Researcher: The target is an acyl-CoA thioesterase from Pseudobutyrivibrio: MSEELMEMLAESLNANEFVKYNHIVMDDIELTGATAHIDIVPETLNVLGIAHGGAHFTLADTCAGYTARADGRQYVTQQSNYYFLKGAKSGRITAKGKVVKRTRKFCIIDVEVTDDNGELVSKGTFDYYCVADHQ

The starting nanobody, numbered sequentially like the target, is: QVQLQESGGGLVQAGGSLRLSCAASGSTFRILEMGWYRQAPGKQRELLASINRLGAIYYADSVKDRFTISRDNAKNTVYLQINSLKPEDTAVYYCNSILKLGPDSTETYWGQGTQVTVSS

Modeller: Every complex here is a computed model, and every binding outcome a prediction rather than a measurement.

Researcher: Do R30->K and G55->R together strengthen or weaken the complex?

Modeller: They are predicted to strengthen it, making this mutant the incumbent. In CDR1, R30 pairs with the target's D28 and E30, whereas K30 finds no steady partner. In CDR2, G55 makes no lasting contact, but R55 forms a salt bridge to target E7, on a helix. The binder's R53 also switches from target E3 to D28. The new bridge plausibly helps, though the swaps come together.

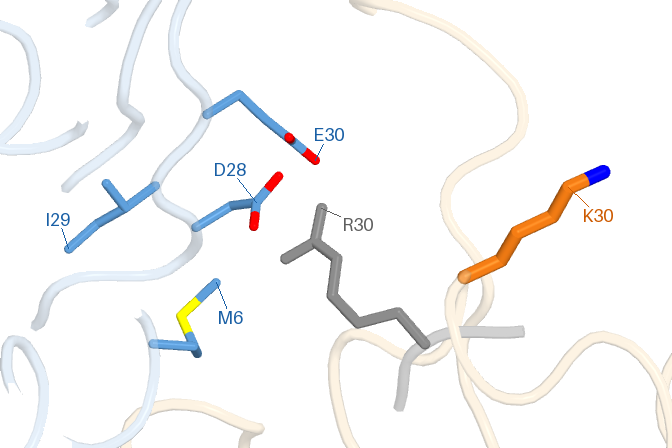
R30->K near target M6, D28, I29 and E30, with the old side chain gray, the new one orange and target residues blue. The close-ups each come from a single predicted structure, whose polar contacts are dashed; some don't hold up in repeat predictions, and the text doesn't count them.

Researcher: What does N52->H do to binding?

Modeller: It weakens predicted binding sharply. N52, in CDR2, hydrogen-bonds to the backbone of target M26, on a strand. With histidine, the model cannot place the binder reliably; perhaps the ring is too bulky for that close approach.

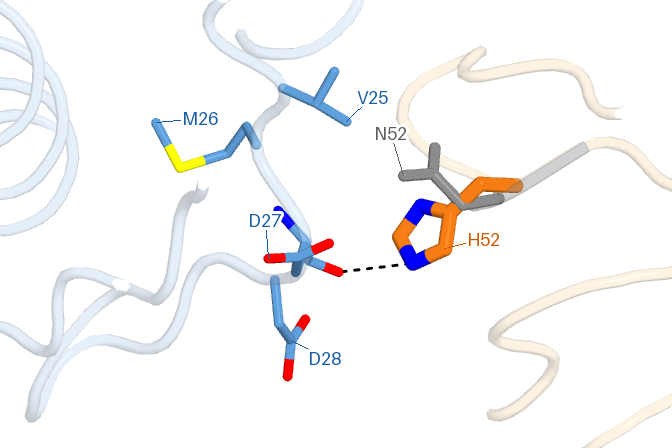
N52->H beside target V25, M26, D27 and D28.

Researcher: Is the version with F29->Y, E33->K and L54->Y a better binder than the incumbent?

Modeller: Yes, it's predicted to be better, and all three swaps carry forward. CDR1 positions 29 and 33 make no steady contact before or after. In CDR2, L54 lies against the target's M6, A10, L13, M26, D28 and I29, between helix and strand. Y54 covers much the same largely hydrophobic patch, keeps a hydrogen bond from its own backbone to target N14, and adds one to the backbone of I29. That makes tyrosine the likeliest contributor, though this mutant doesn't isolate it.

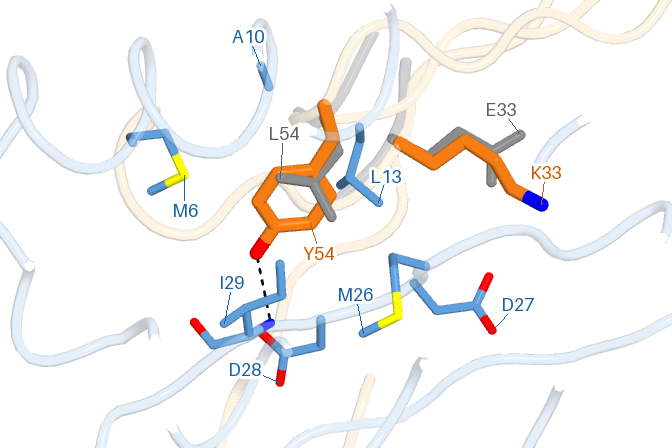
L54->Y and E33->K, with target M6, A10, L13, M26 and I29.

Researcher: Is the Y54->I variant a stronger binder?

Modeller: No, it's predicted to be far weaker. Isoleucine touches only target M6, M26 and I29, giving up A10, L13 and the hydrogen bonds to N14 and I29. The binder's framework residue N73 also loses its hydrogen bond to target E7. A short, branched side chain apparently cannot span the patch.

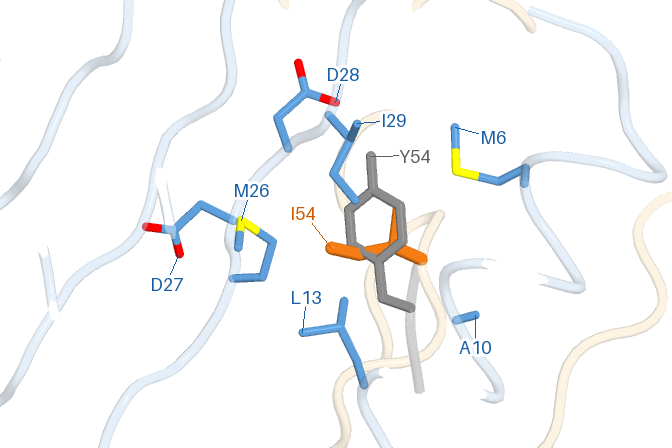
Y54->I among target M6, A10, L13, M26 and I29.

Researcher: What happens to binding with Y54->W, R55->K and A56->R?

Modeller: It gets much weaker in the prediction, and no dependable pose emerges. These CDR2 swaps replace the buried tyrosine, the arginine paired with target E7, and an alanine that just grazes target V25. Tryptophan or the new arginine may crowd the site, but their effects can't be separated.

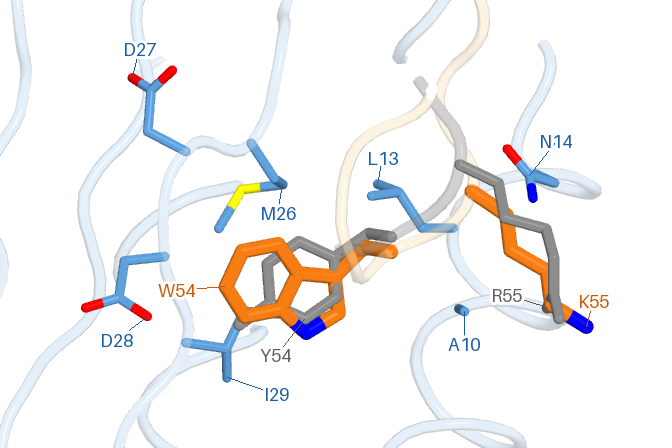
Y54->W and R55->K near target A10, L13, N14 and M26.

Researcher: Which direction does binding move with N52->F, R55->S and K100->R?

Modeller: Steeply downward, as modelled, with the binder's placement uncertain. F52 lacks a side-chain hydrogen bonder for target M26, and S55 has no charge to offer E7. In CDR3, K100 bridges to target D28 and E30; arginine at least retains that charge. I suspect the CDR2 swaps more, since histidine at 52 also unsettles the complex.

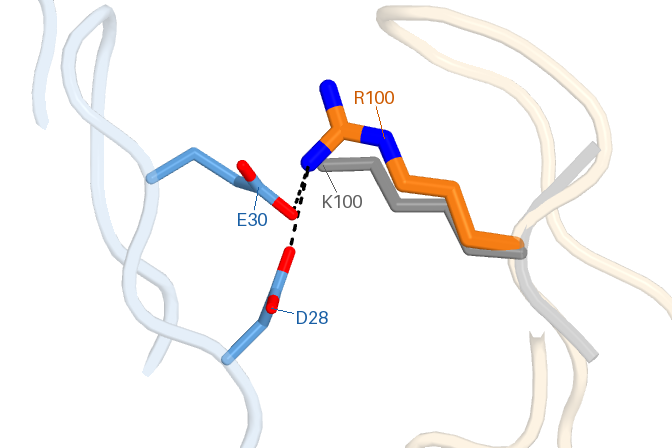
K100->R beside target D28 and E30.

Researcher: Does Y54->N strengthen or weaken the complex?

Modeller: It is predicted to weaken it greatly, leaving no trustworthy pose. Asparagine can form hydrogen bonds, but it is probably too small and polar to replace a ring lying against target M6, L13 and I29.

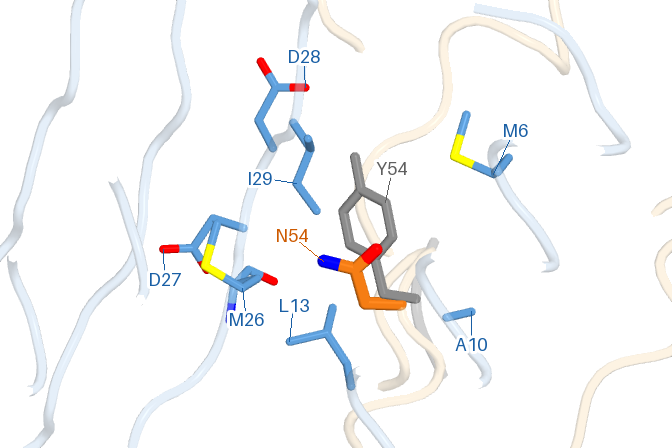
Y54->N laid onto the earlier design's pose, near target M6, L13 and I29.

Researcher: What do L32->E, Y54->H and K100->F do to binding?

Modeller: They weaken computed binding severely, and the binder has no clear placement. L32, in CDR1, rests against target D28, so glutamate would put like charges together. F100 gives up the salt bridges to D28 and E30, and H54 offers a smaller, more polar ring. Any of these could be responsible.

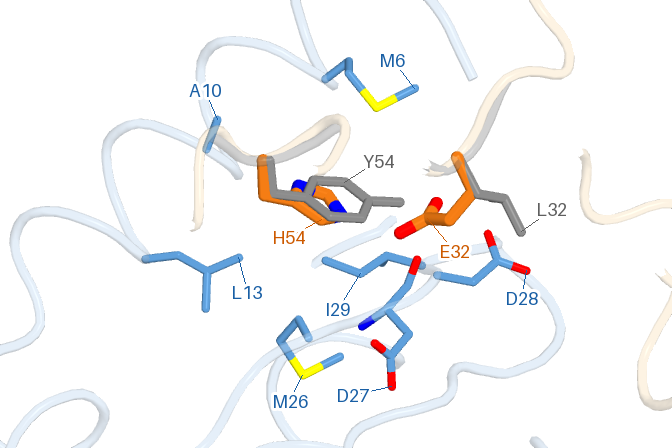
Y54->H and L32->E laid onto the earlier design's pose, near target L13, D27, D28 and I29.

Researcher: Does the version with Y54->F, R55->Q and K100->R bind better than the incumbent?

Modeller: No, it's predicted to be a much poorer binder. F54 still covers the hydrophobic patch, and R100 still pairs with target D28 and E30. But position 54 loses its hydrogen bonds to target N14 and I29, while Q55 leans on N14 instead of bridging to E7. The binder's N73 lets go of E7 too. R53 gains a bridge to target E3, which apparently doesn't make up for these polar losses.

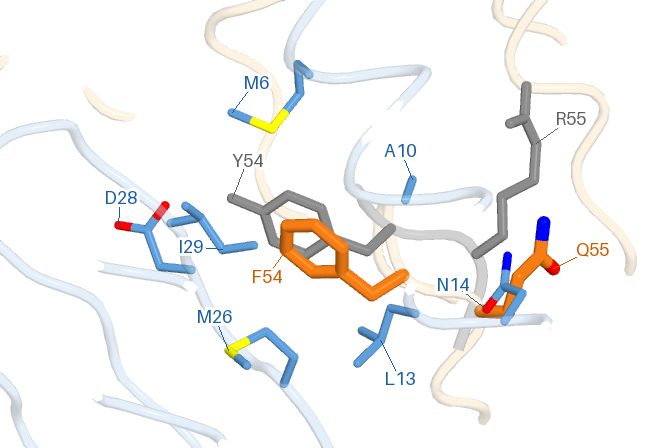
Y54->F and R55->Q near target M6, A10, L13, N14 and I29.

Researcher: Is the variant with Y54->F, R55->G and S105->Y a stronger binder?

Modeller: No, far weaker by prediction. F54 again lacks the hydrogen bonds, and here loses target A10 as well. Neither G55 nor N73 holds target E7. Position 105, in CDR3, makes no steady contact as serine or tyrosine. Both phenylalanine mutants also remove R55, so neither tells us the cost of the hydroxyl alone.

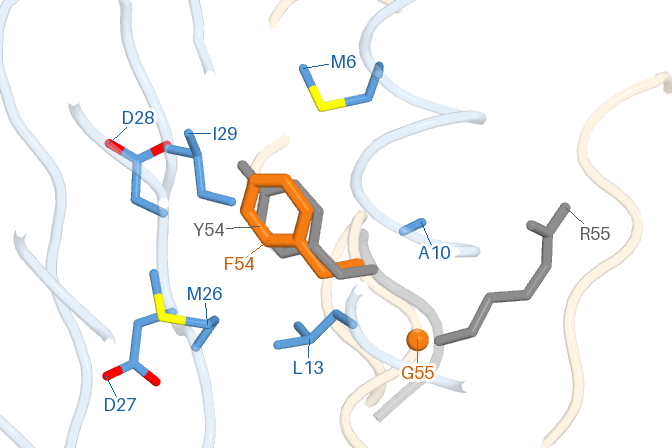
Y54->F and R55->G near target M6, L13, M26 and I29.

Researcher: What happens to binding if we go with L32->A and D104->Y?

Modeller: Predicted binding falls a long way, with no reliable pose. Alanine shortens the side chain resting on target D28, and tyrosine removes the charge behind CDR3's salt bridge from D104 to target K96. Either loss could matter.

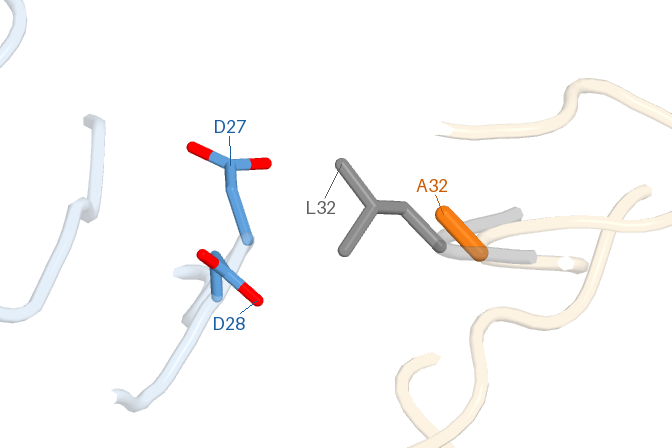
L32->A beside target D27 and D28.

Researcher: Which direction does binding move with T28->I?

Modeller: Upward in the prediction, so this becomes the incumbent. Neither side chain at this CDR1 position steadily touches the target, so direct contacts don't explain it. The neighbours do change: Y29 hydrogen-bonds to target E30, and K30 gains a salt bridge to D28 and a hydrogen bond to the I29 backbone. Meanwhile K100 stops packing against target D28, and D104 releases target K96. Isoleucine may help by repositioning the loop.

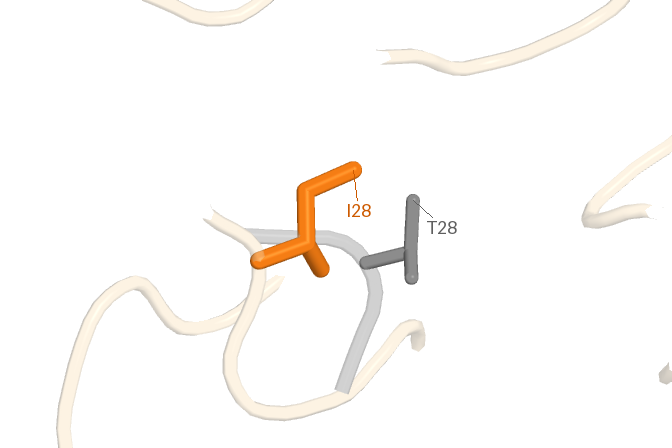
T28->I with the old binder laid onto the new pose, and no target residue close enough to draw.

Researcher: Does K30->R strengthen or weaken the complex?

Modeller: It weakens the modelled complex, so lysine stays. Arginine keeps the bridges to target D28 and E30 and the bond to the I29 backbone. It also reaches target M6, which Y54 stops touching, while R53 gains bridges to target E3 and E7. The contacts don't clearly explain the decline, though the larger group may disturb the tyrosine's seating.

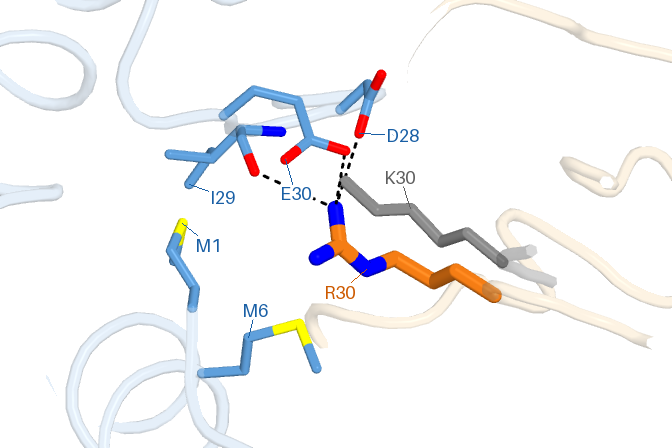
K30->R near target M6, D28, I29 and E30.

Researcher: What do L32->M, A56->T and K100->Y do to binding?

Modeller: They weaken it greatly in the prediction. M32 leaves target D28 and only brushes D27, while T56 settles against target V25. Y100 lies against D28 but cannot replace lysine's salt bridges to D28 and E30. The binder's Y29 and K30 also lose their recently gained bonds, although R53 picks up D28. A looser hold on this acidic strand is a plausible cause.

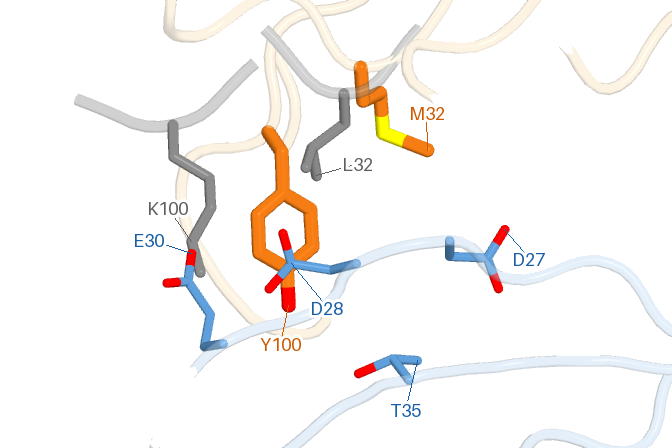
K100->Y and L32->M near target D27, D28 and E30.

Researcher: Is the Y54->L version a better binder than the incumbent?

Modeller: No, it's predicted to be far poorer. Leucine touches the same target residues and keeps the backbone bond to N14, but loses the hydrogen bond to I29. Elsewhere, Y29 releases target E30, K30 the I29 backbone, and K100 D28. This single swap shows that tyrosine matters here, probably because its ring and hydroxyl together anchor the binder against the strand.

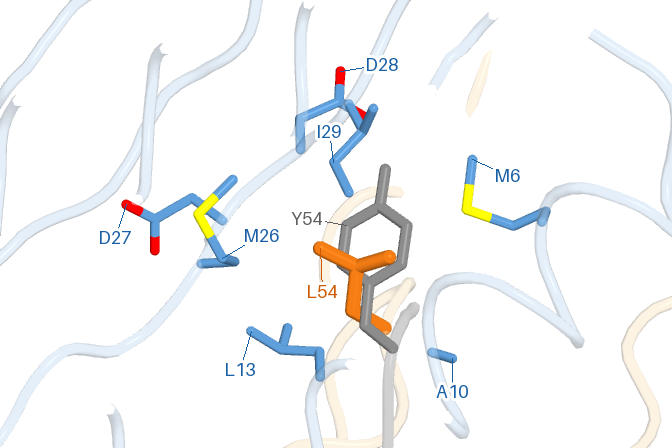
Y54->L among target M6, A10, L13, M26 and I29.

Researcher: Is the R53->W variant a stronger binder?

Modeller: No, it's predicted to bind about as well, so the incumbent stays. In CDR2, R53 rests on target M6 alone. W53 extends across M6, L9, A10, L13, M26 and I29, and hydrogen-bonds to the M26 and D27 backbones. However, the binder's N52 loses its bond to M26, and Y54 comes off M6 and D28 while gaining a bond to M26. Tryptophan seems to take over space its neighbours already use, for no net gain.

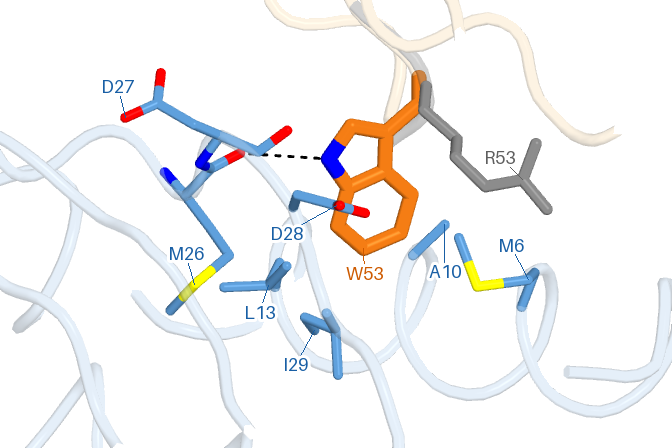
R53->W among target M6, A10, L13, M26, D27 and I29.

Researcher: Which design comes out best overall?

Modeller: The one carrying T28->I, F29->Y, R30->K, E33->K, L54->Y and G55->R. It is predicted to bind far better than the start, with a confidently modelled interface: QVQLQESGGGLVQAGGSLRLSCAASGSIYKILKMGWYRQAPGKQRELLASINRYRAIYYADSVKDRFTISRDNAKNTVYLQINSLKPEDTAVYYCNSILKLGPDSTETYWGQGTQVTVSS

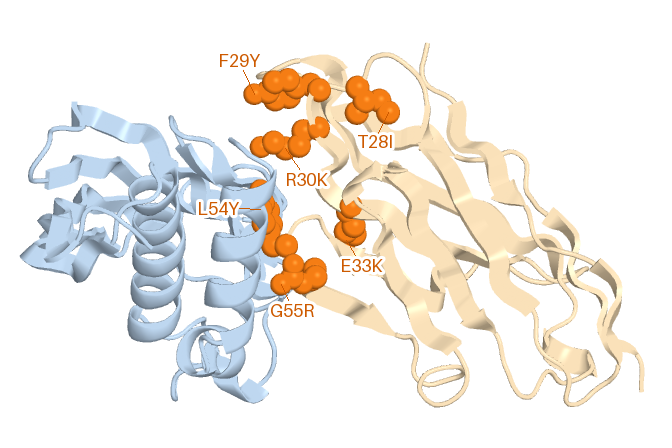
The whole final complex, target pale blue and binder pale orange, with side chains that differ from the start as orange spheres.

Researcher: What does this target want from a binder?

Modeller: The predictions favor tyrosine at binder position 54, covering the target's hydrophobic M6, A10, L13, M26 and I29 while hydrogen-bonding to the I29 backbone. Beside it, they favor a small polar N52 for the M26 backbone, and R55 with N73 for E7. The acidic D28 and E30 suit lysines at binder positions 30 and 100, supported by Y29 and L32, though the evidence for 29, 32, 55 and 100 comes from combined swaps. Isoleucine at 28 seems to help indirectly, and 53 accepts arginine or tryptophan.

They argue against replacing Y54, putting a ring at 52, lengthening K30 to arginine, or removing the positive charges facing the target's acids. Extra contacts alone don't ensure better predicted binding, especially when they displace existing ones.